# Editing a minibinder against Streptomyces RimI

The starting design is an 86-residue helical minibinder that lies against its target, the Streptomyces ribosomal protein S18 acetylase RimI, and extends a C-terminal tail along it.

Target sequence: MDITIRRARDEELDAIGELTAQVYLGDGLLDFGDSDPYLTTLRDARRRAAEAELLVAADAASDEVLGAVAFAVYGGGYAELARPGEGEFRMLAVRPQSRRRGAAEALVRACLDRGRALGLRRIVISSQQSMTAAHRLYERLGFVRAPERDWSPIAKSDLTLWAFTVEL

Starting design: NDDEDEAAEKFLVSREDYLLLLKVLLKKRGQTKTFEKMKKEVSDGKDLNLNEIEDLFKKNVNGEAFQAFLKQLAYYRAGVGPSAAV

Structure prediction before any mutation:
């Protein structure tokens, strides 16, 4: 089945936000399930599209959205880890029934291609340590651990997010 | 340490956000009475820094709960949750 990568359309934003939230919830990534406050952030695809590039993987025949990712560049509103000359992507989500069709890989490759088109030196991402399936995908696509970039987003927190990078 | 305490003092959380995250956390822990007690300990309209929140957790719950609260705050406020669902 062919997959097309494109920017999200304005009329799709609410549906993409809900897709992202439901995929995270269904994968058990949210400690508080349906009550998790992060769902509000995941549903807000309008802010992602305004402050970053919101890319979708769509079925080439039906144009159905199968997955999405937010691509951000240093200095943009959705970049948390990127330094000058770097991009990052966040909130990669693919519908469970659409997995193993290469949608996640296609979305990540599109971020790499976008970074190259912009002249960026590398892409960086943050990930929780337990997300081993996502880590394997990143490694297949040339990402490597960058332990010197690991960070804690909140003072006094024992949460440490792992950094992965790929040179472009 | 002094740099981390200074950063924590500058990090403000509105009373509304504090109570939202606290309620979700304490409900999951079966500690609804503790939530009501802690709600009464924060004046209407007060912003809290992370040091003040830590003190409230030390008084009413424990350090493990404070760490769970900080994890959810990172997700909620900073938007740094799980990176992928594939």
């Amino acid at each position: 089945m062919d997959i097309t990568i494109r920017r999200a359309r304005d009329e799709e934003l609410d549906a993409i936000g809900e897709l992202t939230a439901q995929v995270y919830l269904g994968d058990g990534l949210l400690d508080f399930g349906d009550s998790d406050p992060y769902l509000t952030t995941l549903r807000d695809a309008r802010r992602r599209a305004a402050e970053a590039e919101l890319l979708v993987a769509a079925d080439a025949a039906s144009d159905e959205v199968l997955g999405a990712v937010a691509f951000a560049v240093y200095g943009g509103g959705y970049a948390e880890l990127a330094r000058p000359g770097e991009g990052e992507f966040r909130m990669l989500a693919v519908r469970p029934q659409s997995r193993r069709r290469g949608a996640a890989e296609a979305l990540v490759r599109a971020c790499l291609d976008r970074g190259r088109a912009l002249g960026l030196r590398r892409i960086v991402i943050s990930s929780q340590q337990s997300m081993t399936a996502a880590h394997r995908l990143y490694e297949r696509l040339g990402f490597v651990r960058a332990p010197e970039r690991d960070w804690s987003p909140i003072a006094k927190s024992d949460l440490t997010l792992w950094a992965f990078t790929v040179e472009l | 340490n002094d740099d981390e305490d200074e950063a924590a003092e500058k990090f403000l959380v509105s009373r509304e956000d504090y109570l939202l995250l606290l309620k979700v956390l304490l409900k999951k822990r079966g500690q609804t009475k503790t939530f009501e007690k802690m709600k009464k300990e924060v004046s209407d309209g007060k912003d809290l820094n992370l040091n003040e929140i830590e003190d409230l957790f030390k008084k009413n719950v424990n350090g493990e709960a404070f760490q769970a609260f900080l994890k959810q705050l990172a997700y909620y406020r900073a938007g740094v949750g799980p990176s992928a669902a594939v």

Binder helices 1, 4 and 5 gather around the target loop carrying I154, A155 and K156. Helix 2 rests on target F32 and P37, and the tail reaches target Y24, Y38 and L92. All structures and binding outcomes here are computed, not measured in the lab.

Each step tests an edit on the working design, the best binder so far.

## Step 1: A7I

Does the A7I variant outperform the starting design at binding?

No, it is predicted to underperform badly. Binder A7, in helix 1, only grazes target A155, and with isoleucine the binder cannot be placed reliably. There may be no room for a branched side chain.

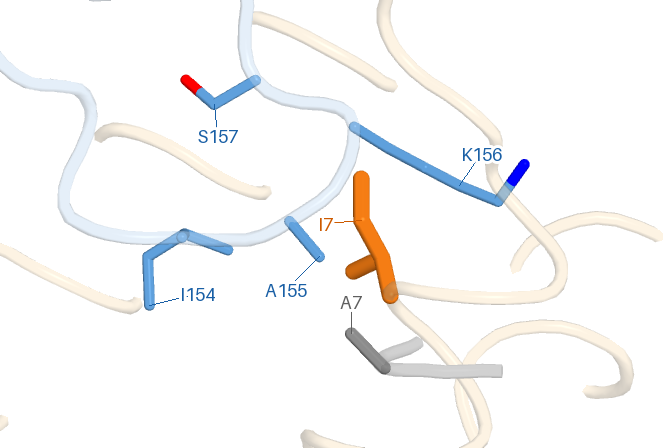
A7I overlaid on the earlier pose, with the old side chain gray, the new one orange and target I154 to S157 blue. Here and below, any dashes link polar atoms that lie close in one sampled model; a bond that most other predictions lack is treated as absent in the text.

## Step 2: A84D

How does A84D alter the interaction with the target?

It leaves the predicted interaction essentially unaltered. In the tail, aspartate trades packing on target L92 for A134 and Y138, and hydrogen-bonds to S127 and Y138. Binder S83 loses its own bond to Y138, so gains and losses may cancel.

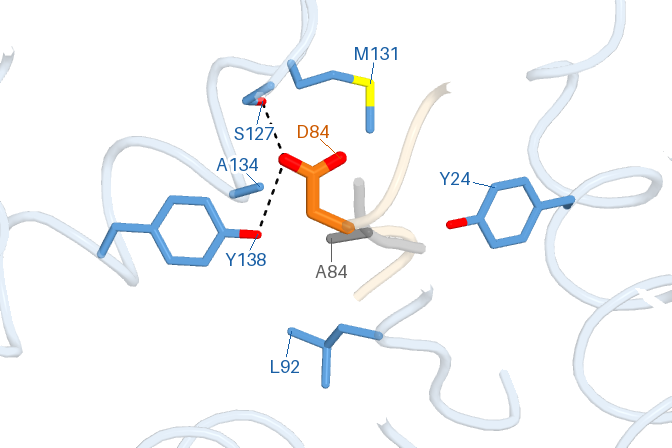
A84D among target Y24, L92, S127 and Y138.

## Step 3: K71G

How does K71G rate as an edit for binding?

Harmful, by prediction. Glycine removes helix 5's salt bridge to target D31, and binder G81 loses a hydrogen bond to target Y38. Both the missing charge and glycine's flexibility could contribute.

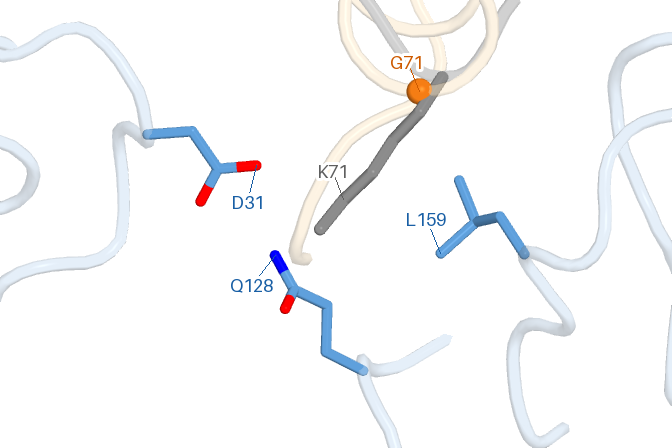
K71G near target D31, Q128 and L159.

## Step 4: Y76F

Does Y76F represent an improvement in binding?

No, modelled binding is neither better nor worse. Either ring on helix 5 lies against target P37, suggesting that the hydroxyl adds little.

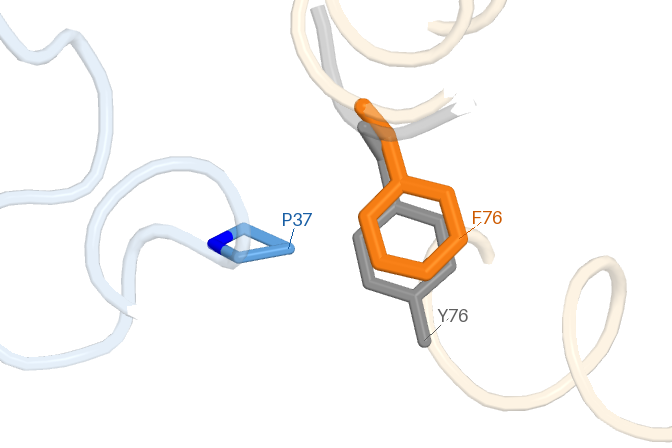
Y76F beside target P37.

## Step 5: V24P

What effect does V24P have on affinity?

Predicted affinity increases, and V24P enters the working design. Like valine, proline sits against target F32 and P37, so the contacts do not explain the gain. It is a surprise in helix 2, since proline often disrupts helices.

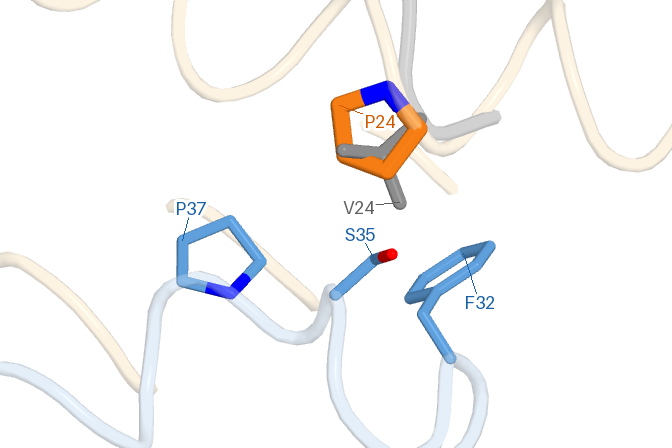
V24P with target F32, S35 and P37.

## Step 6: V86I

Does the V86I variant outperform the working design?

No, they are expected to bind alike. The binder's last residue shifts from target A133 to A134 and L137, apparently exchanging one hydrophobic contact patch for a comparable one.

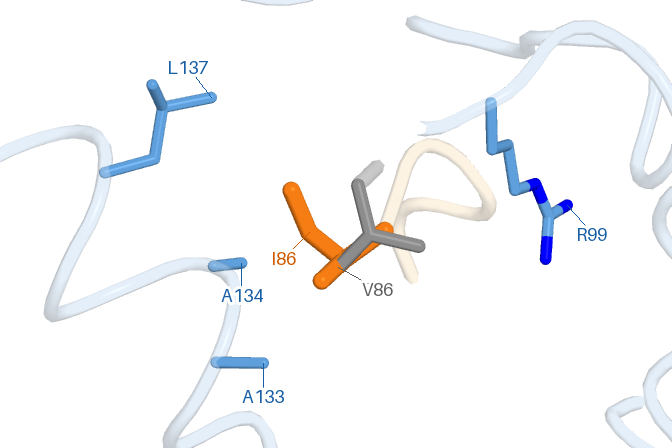
V86I near target A133, A134 and L137.

## Step 7: Q72H

How does Q72H change the interaction?

The modelled interaction is enhanced, and the working design becomes V24P+Q72H. In helix 5, histidine keeps glutamine's contact with target F32 and adds packing and a hydrogen bond to D31. A polar ring plausibly suits these adjacent aromatic and acidic residues. Binder Y76 also gains contact with target T40.

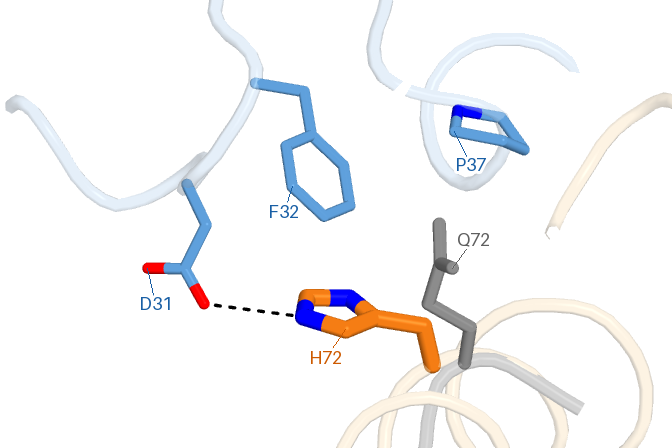
Q72H beside target D31, F32 and P37.

## Step 8: N51F

How should N51F be rated for binding?

Neutral, according to the prediction. This helix 4 position swaps a hydrogen bond to target K156 for packing against it, while binder D5 loses its salt bridge to that lysine. The new packing may just offset the losses.

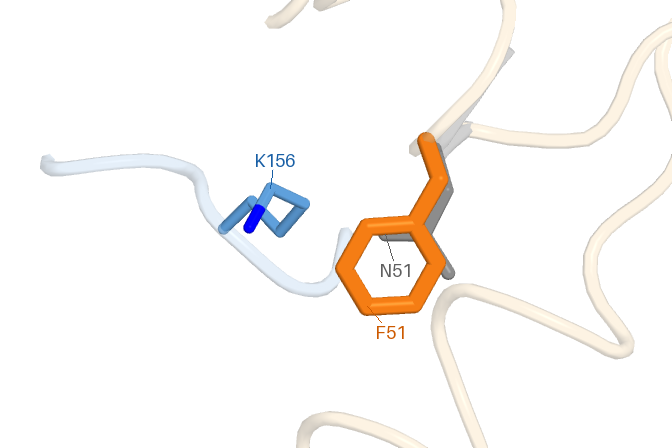
N51F next to target K156.

## Step 9: L50E

Is L50E an improvement in binding?

No, it is a predicted regression. In helix 4, leucine rests on target A155, whereas glutamate contacts I154 and hydrogen-bonds to the backbone of A155 and K156. Binder E4 loses its own bond to that backbone, so the two glutamates may compete.

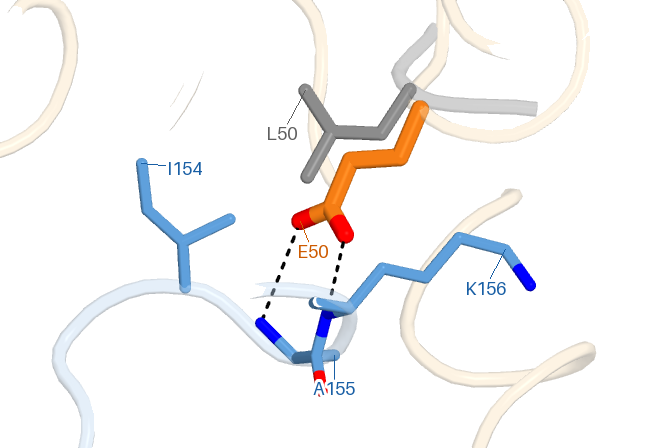
L50E with target I154, A155 and K156.

## Step 10: Q67N

How does Q67N affect affinity?

Computed affinity falls sharply. From helix 5, glutamine hydrogen-bonds to the backbone of target K156 and D158 and lies against S157 and D158. Asparagine merely brushes K156. Shorter by one carbon, it probably cannot bring its amide within reach.

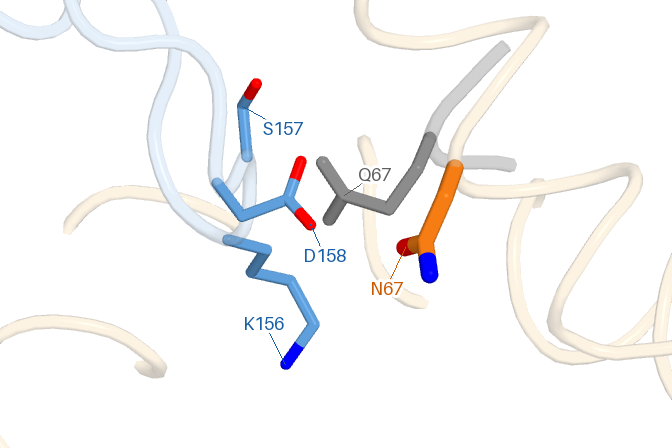
Q67N beside target K156, S157 and D158.

## Step 11: L50F

Does the L50F variant bind better than the working design?

No, it is predicted to do far worse. Replacing the leucine against target A155 leaves no dependable model of the complex. Together with L50E, this suggests a site that tolerates neither charge nor extra bulk.

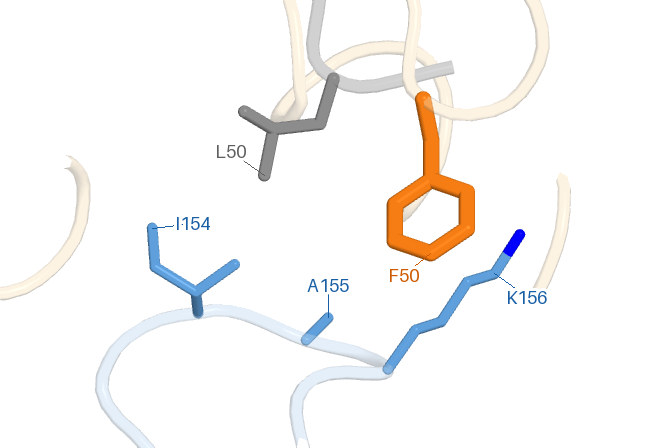
L50F with target I154, A155 and K156.

## Step 12: L25S

What does L25S do to the interaction?

The predicted interaction is diminished. Serine in helix 2 still touches target F32, but probably offers the ring less nonpolar surface than leucine. Binder F66 also loses contact with target K156.

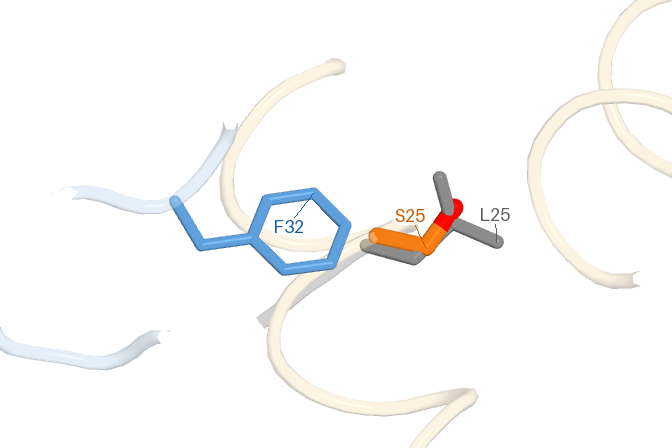
L25S beside target F32.

## Step 13: L25Y

How does L25Y rate for binding?

It is expected to be harmful. Tyrosine meets target F32 as leucine does, so the contacts offer no explanation. With serine also worse, the position may prefer a medium-sized, nonpolar side chain.

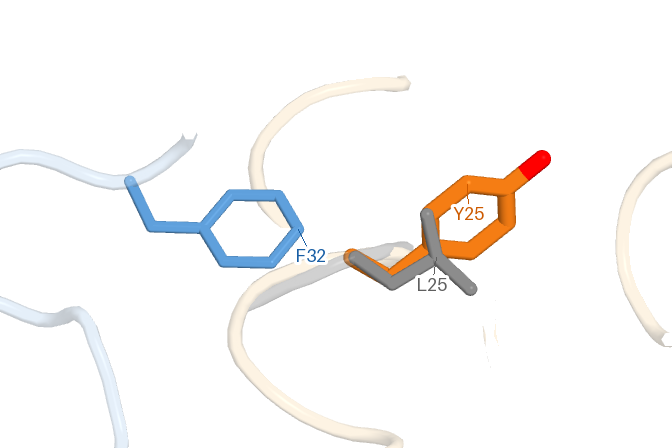
L25Y beside target F32.

## Step 14: V86E

Does V86E improve binding?

No, modelled binding regresses. Valine at the tail's tip nestles against target A133, A134 and L137, while glutamate only skims R99, A104 and A133. Since isoleucine is tolerated, this patch seems to favor hydrophobic partners.

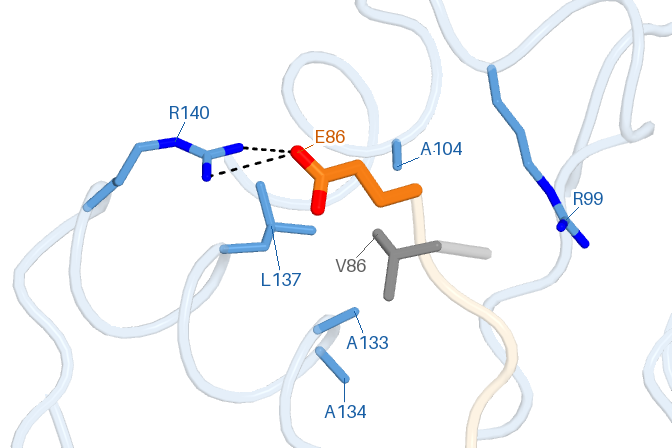
V86E near target R99, A104, A133, A134 and L137.

## Step 15: A84V

What is the effect of A84V on affinity?

The prediction shows no discernible effect. Binder A84 now touches target Y24 and A93, with backbone hydrogen bonds to L92, V94 and R99. Valine instead leans on target V23, Y24 and L29. With aspartate also neutral, the tail may have several comparable arrangements.

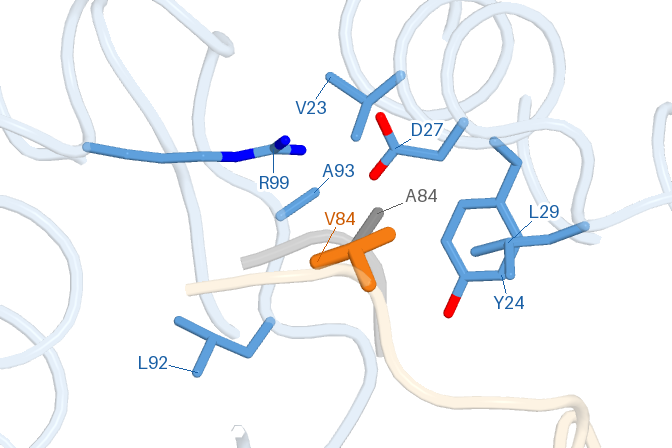
A84V among target V23, Y24, L29 and L92.

## Step 16: E4Y

Does the E4Y variant outperform the working design?

No, its predicted binding is much weaker. In helix 1, tyrosine keeps glutamate's packing and backbone bond at target K156 and adds contacts with A155 and S157. However, binder Y76 loses target T40 and T41, and binder P82 loses target M131. Accommodating the ring may shift the binder elsewhere.

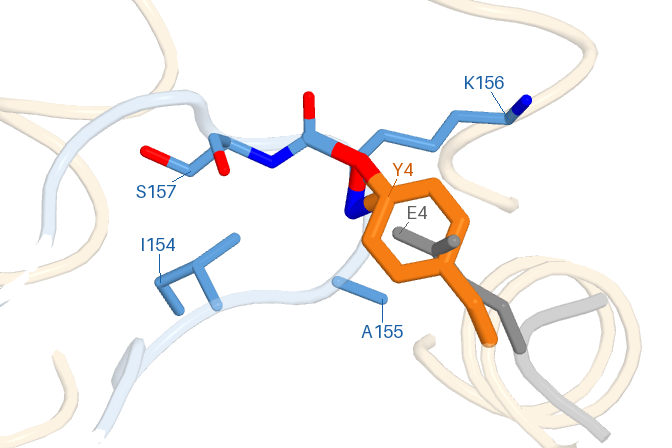
E4Y alongside target I154 to S157.

## Step 17: A78F

How does A78F alter the interaction?

The computed interaction is enhanced, and A78F joins the working design. This helix 5 residue keeps its backbone hydrogen bond to target R90, and the new ring settles against target P153 and I154. Covering that nonpolar surface seems to outweigh contacts lost by binder L50 and L70.

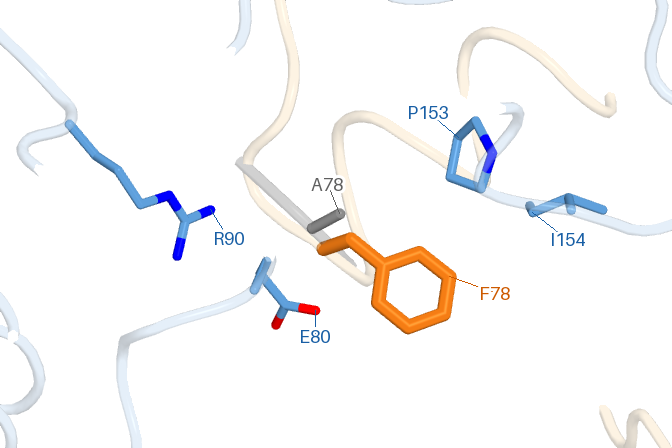
A78F with target E80, R90, P153 and I154.

## Step 18: F78L

How would F78L be rated for binding?

Neutral in the prediction, so F78 stays. Leucine preserves the contacts with target R90, P153 and I154, and binder L70 regains target I154. Hydrophobic bulk appears to matter more here than aromaticity.

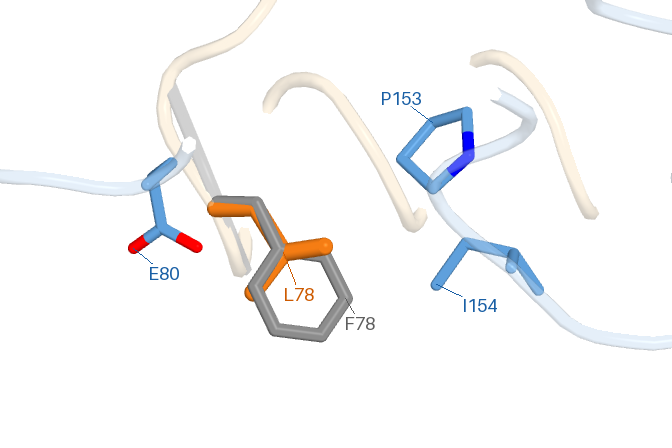
F78L with target E80, P153 and I154.

## V24P+Q72H+A78F

The best design overall carries V24P+Q72H+A78F. It is predicted to bind far better than the start, with a confidently modelled interface.

Final design: NDDEDEAAEKFLVSREDYLLLLKPLLKKRGQTKTFEKMKKEVSDGKDLNLNEIEDLFKKNVNGEAFQAFLKHLAYYRFGVGPSAAV

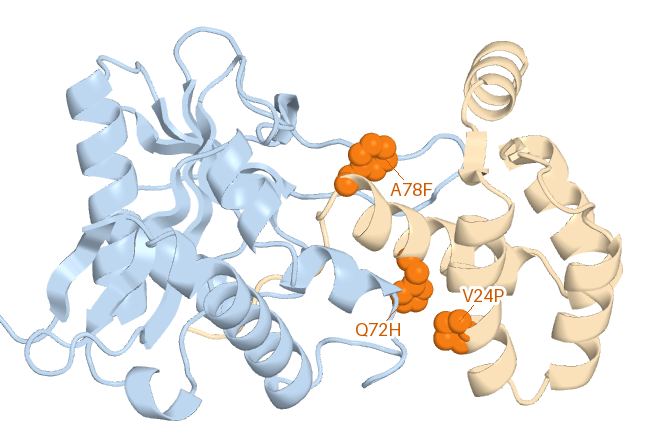
The final complex, with the target pale blue, the binder pale orange and the V24P+Q72H+A78F side chains as orange spheres.

## What this target wants from a binder

Along the target loop from P153 to D158, the predictions favor a close fit: glutamine at binder position 67 to reach the backbone, glutamate at 4, a small alanine at 7, leucine at 50, and a sizeable hydrophobic side chain at 78. Around target D31, F32 and P37, they favor lysine at binder position 71, histidine at 72, proline at 24 and leucine at 25. The tail does best ending in valine or isoleucine, while binder positions 51, 76 and 84 tolerate the edits tried.

The predictions argue against extra bulk at binder positions 4, 7 and 50, negative charge at 50 or 86, shortening 67, removing the side chain at 71, and serine or tyrosine at 25. They also favor weighing the whole interface, because an edit that adds contacts locally can cost others far away.